# Fitting a minibinder to a RelE family toxin

The target is a RelE family toxin from a type II toxin-antitoxin system in an unclassified Frankia. The sequence used here may be one domain of the protein.

Target sequence: MKYTFRWRERAVRQLRAIPQPTALALLRALSLLGDDPRRPGSQVKKLAGHEDRYRLRVGDHRLLYEMDDGVLVVLAVGVGHRREVYCGM

The binding site spans a helical surface and a neighbouring strand near the target's N-terminus, mixing hydrophobic side chains with arginines. The binder has 71 residues and meets this site with two helices joined by a loop.

Starting binder: KKLKKLEKKLKKLEKKFDKLLQAILNALWGGGPDTFIDEFSKEIAKLAKKIKKVKKKLKKAKKKKKKKKKQ

Co-folded model of the target and the binder:
């Protein structure tokens, strides 16, 4: 595996605030990105105007993450419902 | 025979994957050390690669079975 996963404390709190089955689905989708975390596609989108920040979509929920190739890390920076995760930019 | 074996392998790998996901979630919520997260992430990555390979083989095997049946 090229990348490891780290979690910002805010993202962990947000993950705890959603139903456990949804949290597991987000983790599953994030883990399946392992070989190509930048893969454009139906569930992954690069966010414009930012350094390597992406959004992973699962149902009505989103996981925001950043890539750091210098230390080979995928950093989860936000988790939330699609209506809420973008409002707090 | 080959298709059944691949399907059983995929099911077993996905079961292991789900168990590791739960372990990661528990570690995150329990405030576990980053070394646990790192170790689980490495194992998850290995399983993700194996699952991807098996899914590719399964797709090929399904195409072969369709060709045979049309004959």
């Amino acid at each position: 595996m090229k990348y490891t996963f780290r979690w910002r404390e805010r993202a962990v709190r947000q993950l705890r605030a959603i139903p456990q089955p949804t949290a597991l689905a987000l983790l599953r989708a994030l883990s399946l990105l392992g070989d190509d975390p930048r893969r454009p596609g139906s569930q992954v989108k690069k966010l414009a105007g930012h350094e390597d920040r992406y959004r992973l979509r699962v149902g009505d929920h989103r996981l925001l993450y950043e890539m750091d190739d210098g230390v080979l890390v995928v950093l989860a920076v936000g988790v939330g419902h699609r209506r809420e995760v973008y409002c707090g930019m | 025979k080959k298709l059944k074996k691949l399907e059983k392998k995929l099911k077993k790998l996905e079961k292991k994957f789900d168990k590791l996901l739960q372990a990661i979630l528990n570690a995150l919520w329990g405030g576990g050390p980053d070394t646990f997260i790192d170790e689980f992430s490495k194992e998850i990555a290995k399983l993700a690669k194996k699952i991807k390979k098996v899914k590719k083989k399964l797709k090929k095997a399904k195409k072969k079975k369709k060709k045979k049946k049309k004959q």

All structures and effects on binding described here are computational predictions, and none is a measurement.

At the start, the binder's first helix lays F17, L21, L25, L28 and W29 along the target's helical surface, while its second helix touches target M1, F5 and S31. A script makes each variant by introducing replacements into the best design so far, called the parent.

## 1. E14R

E14R in the binder is predicted to weaken binding. In the parent, E14 sits in the first helix and only grazes target R28. The variant has no reliable bound structure, but placing a positive charge near that arginine plausibly turns a mild attraction into repulsion. The starting design remains the parent.

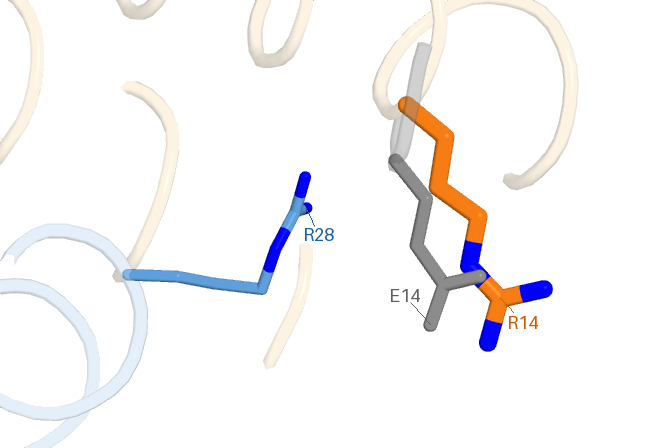
E14R beside target R28, with the old side chain in gray, the new one in orange and the target's residues in blue. Dashes in these pictures mark polar contacts in a single prediction; a bond that most other predictions lack is treated as absent in the text.

## 2. F17D, Q22K, L28Y and S41L

In the variant with F17D, Q22K, L28Y and S41L, predicted recognition of the target is poorer. Every replaced residue touches the target: binder F17 lies against R28, Q22 hydrogen-bonds to Q20, L28 meets W7 and V12, and S41 rests on F5. The variant cannot be placed with confidence, so the loss cannot be traced to any one replacement. None is kept.

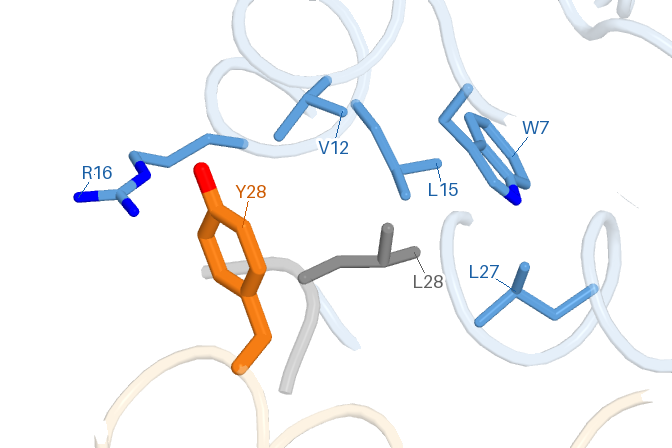
L28Y laid onto the parent's pose, with target W7, V12, L15, R16 and L27.

## 3. F17Y and L28I

According to the prediction, F17Y with L28I likely diminishes binding. Both look conservative: one adds a hydroxyl to the ring lying on target R28, and the other shifts a side-chain branch beside target W7 and V12. Exact shape may matter at either spot, though no dependable pose shows which. The parent stays.

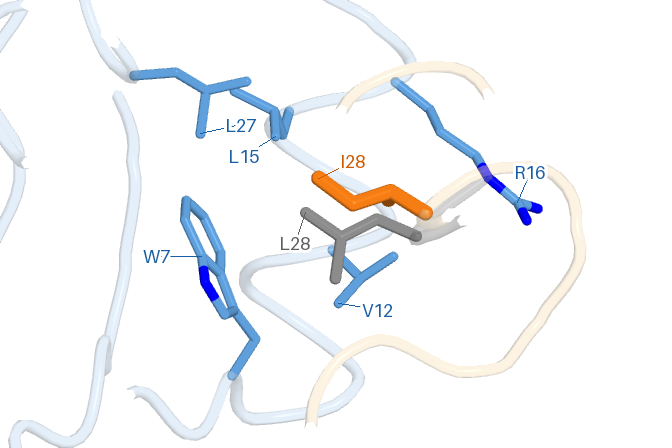
L28I among target W7, V12, L15, R16 and L27.

## 4. L28Y

With L28Y alone in place, modelled binding is weaker than for the parent. The binder's leucine fits against the hydrophobic side chains of target W7 and V12. The variant's placement is uncertain, but tyrosine's long, rigid ring and polar tip probably suit that space less well. Leucine is retained.

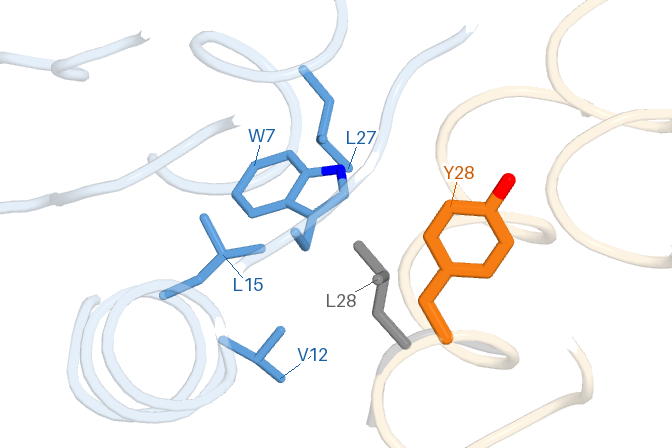
L28Y overlaid on the parent's pose, near target W7, V12, L15 and L27.

## 5. F17M, L21I, L25H and D38Y

The predicted affinity conferred by F17M, L21I, L25H and D38Y trails that of the parent. Binder F17 and L21 lean on target R28, L25 nestles among target L15, Q20, A23, L24 and L27, and D38 brushes target T4. A polar histidine in the largely greasy setting of L25 is one suspect, but there is no trustworthy pose to check. The set is dropped.

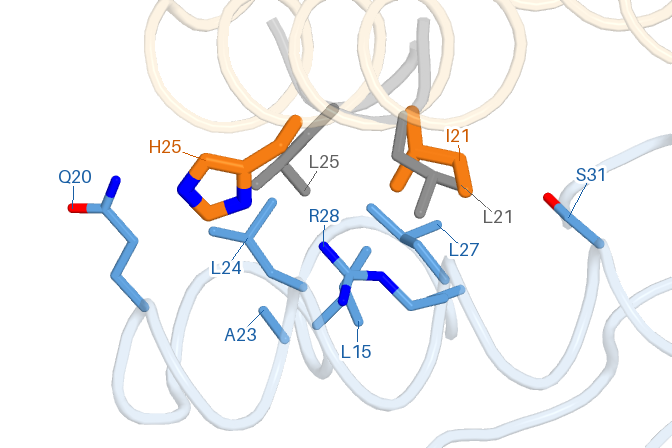
L25H and L21I with target L15, Q20, A23, L24, L27 and R28.

## 6. D18Y, W29Q, D34E and K52N

Computed affinity following D18Y, W29Q, D34E and K52N turns out lower. The replacements remove the charge that pairs binder D18 with target R28, along with the W29 ring that covers target R16 and Q20. Binder D34 and K52 have little or no contact to lose. With no clear pose for the variant, the cause stays open, and the parent is unchanged.

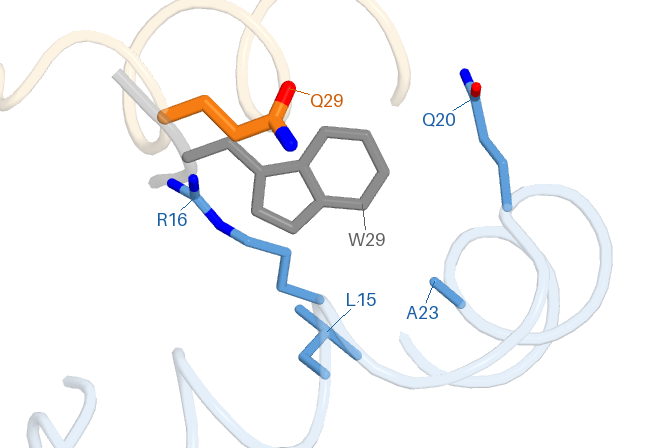
W29Q laid onto the parent's pose, beside target L15, R16, Q20 and A23.

## 7. F17R and K42T

Together, F17R and K42T in the binder are predicted to strengthen binding. In the second helix, K42 has no steady partner, whereas T42 rests against target T4 and hydrogen-bonds to the backbone of target F5. Threonine's short side chain and hydroxyl are well suited to a strand edge.

Binder R17 trades packing on target R28 for a nearby like charge, which looks unfavorable, although the two replacements are not tested separately. The first helix also resettles: binder L28 gains target L15 and R16, and L21 gains target L24, while L25 loses target L15, A23 and L27. This variant becomes the parent.

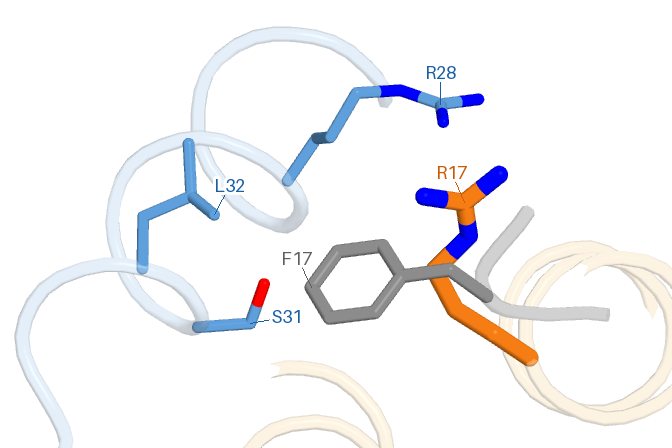
F17R with target R28, S31 and L32.

## 8. D34L

In the D34L variant, predicted recognition of the target is far better. In the parent, this loop aspartate touches target V12 and forms a salt bridge with target R16. Leucine gives up the bridge and packs against both residues, while the backbones of binder A27 and G32 gain hydrogen bonds to R16.

A reasonable reading is that leucine offers a better nonpolar surface and frees the arginine to engage the backbone around the end of the first helix. Binder W29 no longer packs against target R16, nor I44 against target S31, but those losses seem affordable. D34L is carried forward.

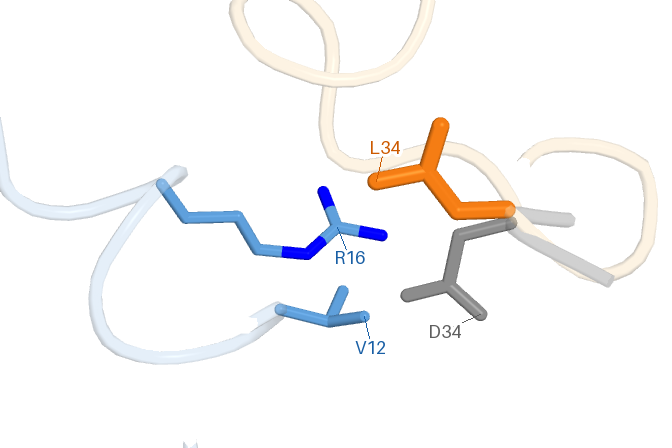
D34L beside target V12 and R16.

## 9. L28A

According to the prediction, L28A likely diminishes binding by a large margin. Binder L28 now sits against target L15 and R16, which alanine scarcely reaches. Target R16 also loses its hydrogen bonds to binder A27 and G32 and its packing with L34, though some contacts appear elsewhere. With tyrosine also faring poorly here, the space seems to call for a leucine-sized group. The parent keeps L28.

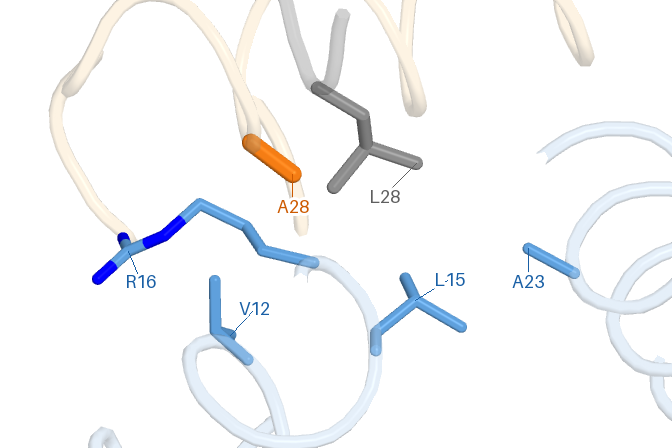
L28A with target V12, L15, R16 and A23.

## 10. L21F, W29Q, S41T and K46N

With L21F, W29Q, S41T and K46N in place, modelled binding is stronger than for the parent. Binder F21 keeps leucine's contacts with target L24 and L27 and extends to R28. Binder T41 preserves serine's contact with target F5 and hydrogen bond to W7, and adds packing against W7. Both modest enlargements may fill the interface better, but neither is tested alone.

Meanwhile, binder Q29 hardly reaches target Q20, N46 lets go of target M1, and the salt bridge from binder D18 to target R28 disappears, as does some packing by binder I24 and L34. All four replacements pass into the new parent.

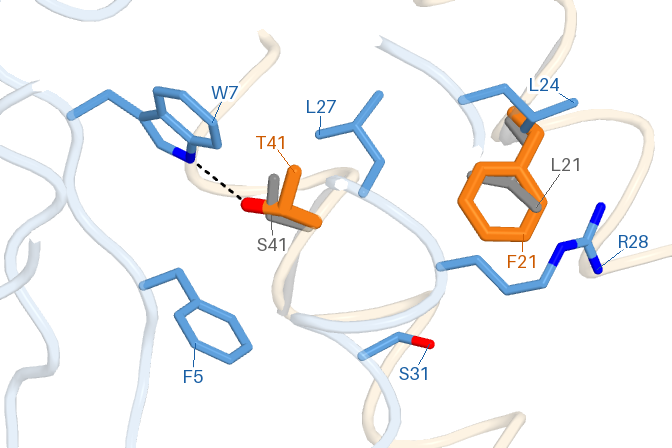
L21F and S41T with target F5, W7, L24, L27, R28 and S31.

## 11. R17D, L28E, A45M and A48S

The predicted affinity conferred by R17D, L28E, A45M and A48S falls far below the parent's, and no reliable pose emerges. L28E puts a charge where leucine meets target L15. Binder A45 lies close against target F5 and S31, and A48 against S31, so larger side chains may crowd the second helix. The charge reversal near target R28 could also contribute. All are discarded.

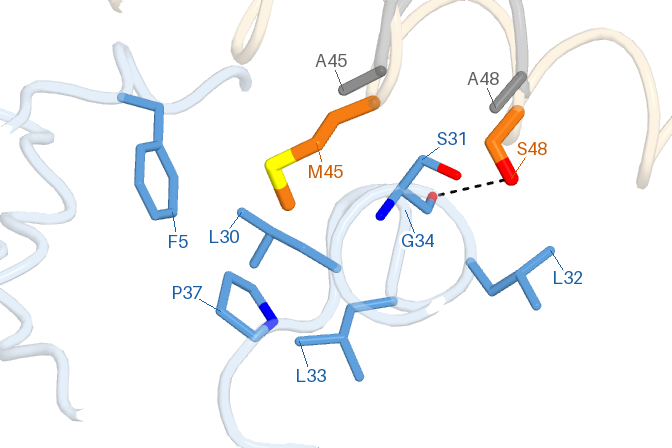
A45M and A48S near target F5, S31 and neighbouring residues.

## 12. R17D and D38N

Computed affinity following R17D and D38N turns out far lower. In the parent, binder D38 lies against target F5 and R6 and hydrogen-bonds to the backbone of W7, so neutralizing it may cost some attraction to R6. R17D should relieve repulsion from target R28, so simple charge pairing predicts no harm there. Without a credible pose, the size of the drop is unexplained. The parent stands.

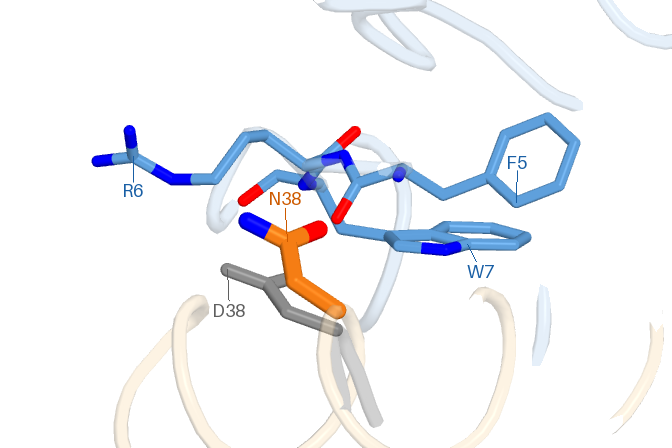
D38N overlaid on the parent's pose, with target F5, R6 and W7.

## 13. K2S, R17D, G32A and A45G

K2S, R17D, G32A and A45G in the binder are predicted to weaken binding greatly. Binder D17 does form a salt bridge with target R28, and position 2 stays clear of the interface. However, the backbone hydrogen bonds from binder positions 27 and 32 to target R16 vanish, as does that from L25 to target Q20, and G45 only skims target F5 and S31.

Glycine may permit a loop shape that alanine resists, whereas in a helix it tends to cost packing and stability. The variant is not kept.

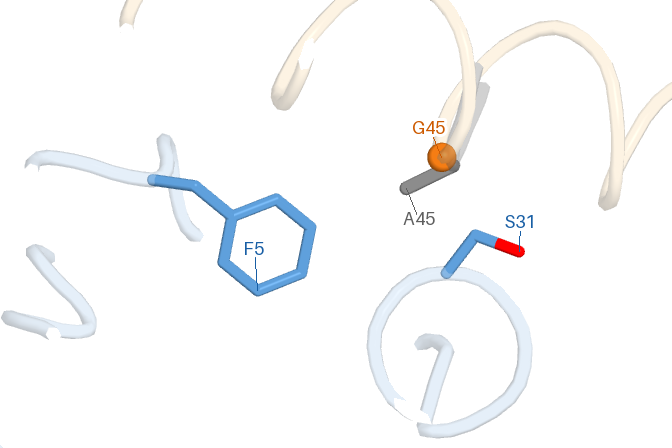
A45G beside target F5 and S31.

## 14. D38N and K49A

In the variant with D38N and K49A, predicted recognition is poorer. Binder N38 keeps the contact with target R6 and the hydrogen bond to the W7 backbone, but both it and binder T41 lose touch with target F5. K49A removes a salt bridge to target D35. Either change could loosen the second helix, and neither is carried forward.

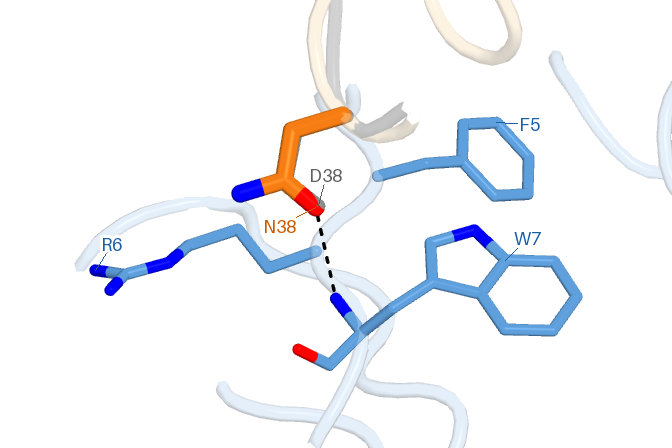
D38N with target F5, R6 and W7.

## 15. R17D and I44L

According to the prediction, R17D with I44L likely diminishes binding sharply. Binder I44 makes only glancing contact with target S31, and the variant has no dependable pose, so the contacts do not explain the result. R17D has now accompanied several large losses, which casts suspicion on it, although it never appears alone. The parent is retained.

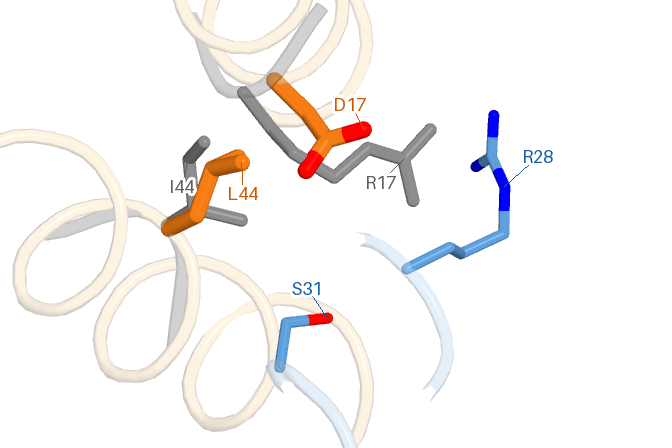
R17D and I44L laid onto the parent's pose, near target R28 and S31.

## 16. R17W and G30W

With R17W and G30W in place, modelled binding is far weaker than for the parent. One tryptophan replaces the arginine near target R28. The other replaces a glycine at the end of the first helix that has no steady target contact. Bulk might obstruct the interface or disturb the turn into the loop, but the variant's position is too uncertain to tell. Both are dropped.

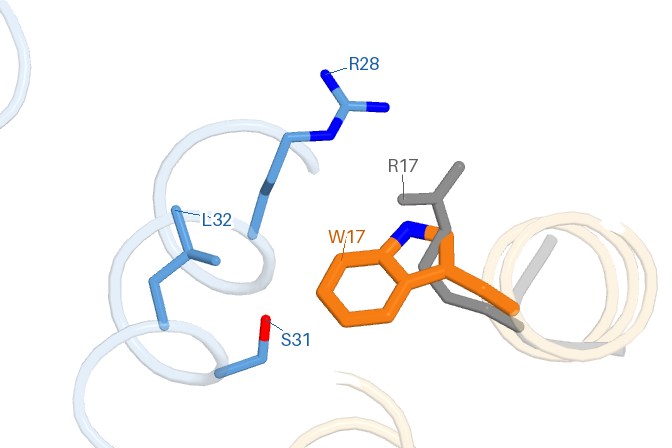
R17W with target R28, S31 and L32.

## 17. L25I and L28E

The predicted affinity conferred by L25I and L28E trails the parent's by a wide margin. Binder I25 still touches target Q20 but loses its backbone hydrogen bond there and its packing with target L24. Binder E28 still touches target R16, yet loses both the hydrogen bond to it and the contact with target L15.

A new hydrogen bond from binder Q29 to target Q20 apparently cannot make up for the lost hydrophobic fit. Both leucines stay.

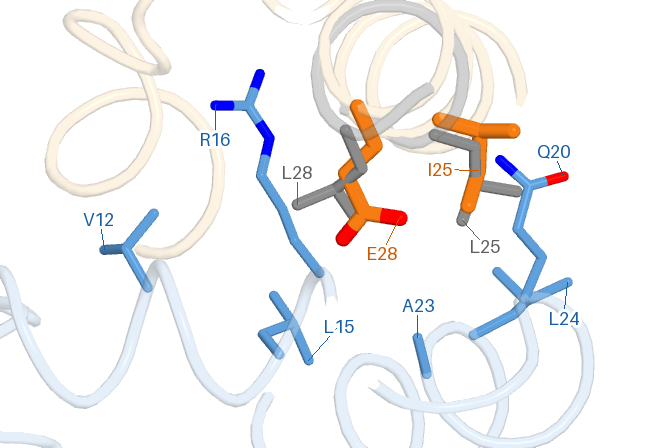
L28E and L25I among target V12, L15, R16, Q20, A23 and L24.

## 18. I24L

Computed affinity following I24L turns out far lower. Locally the change looks helpful, since the new leucine packs against target L27, which isoleucine only brushes. Yet despite other new contacts, binder L25 loses target L24 and its hydrogen bond to Q20, and binder A27 loses its hydrogen bond to target R16. The different branching may nudge the first helix out of position. The parent keeps I24.

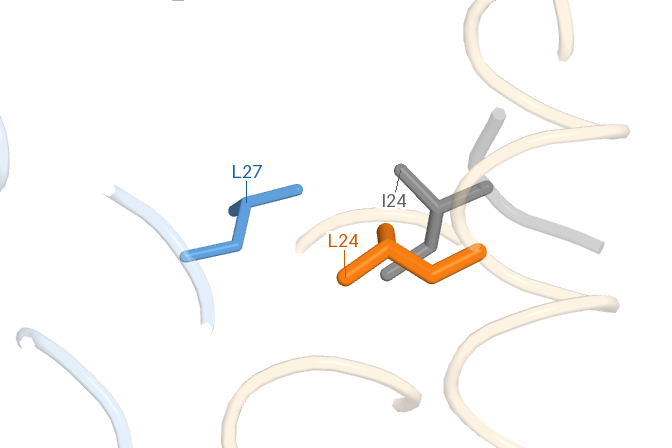
I24L beside target L27.

## What this target wants from a binder

The best design is variant 10, which carries F17R, L21F, W29Q, D34L, S41T, K42T and K46N. It is predicted to bind far better than the start, and its interface is modelled with confidence.

Final binder: KKLKKLEKKLKKLEKKRDKLFQAILNALQGGGPLTFIDEFTTEIANLAKKIKKVKKKLKKAKKKKKKKKKQ

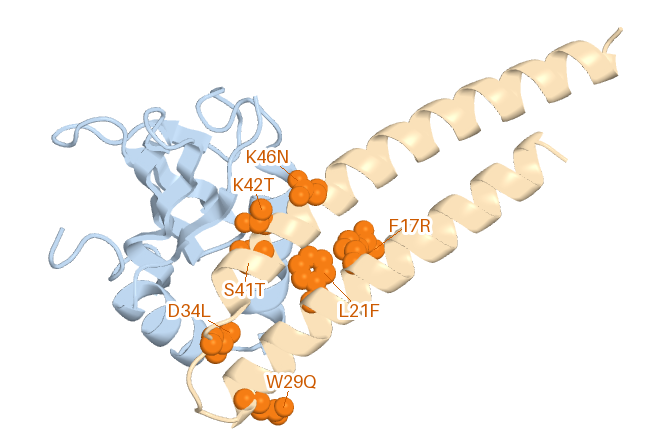
The final complex, with the target in pale blue, the binder in pale orange and side chains that differ from the start as orange spheres.

Along the binder's first helix, the predictions favor a closely fitted hydrophobic face: F21 over target L24, L27 and R28, L25 against target Q20 and L24, and L28 against target L15 and R16. Evidence is clearest for L28, where both a larger and a smaller side chain fare worse on their own.

In the loop, they favor leucine over aspartate at position 34, next to target V12. Target R16 is then held by backbone hydrogen bonds from binder A27, L28 and G32, an arrangement that may benefit from the glycine.

Along the second helix, the favored design sets I37 against target W7 and V12, and short polar residues (D38, T41 and T42) along the target strand from T4 to W7. Small alanines at 45 and 48 sit against target S31, and K49 pairs with target D35. These preferences rest on contacts and combined replacements, so each is less certain.

The predictions argue against charge at position 28, swaps between leucine and isoleucine along the first helix, and probably aspartate in place of R17, however inviting target R28 looks. On this target, a new salt bridge or local contact appears to be worth less than preserving the packing and backbone hydrogen bonds around it.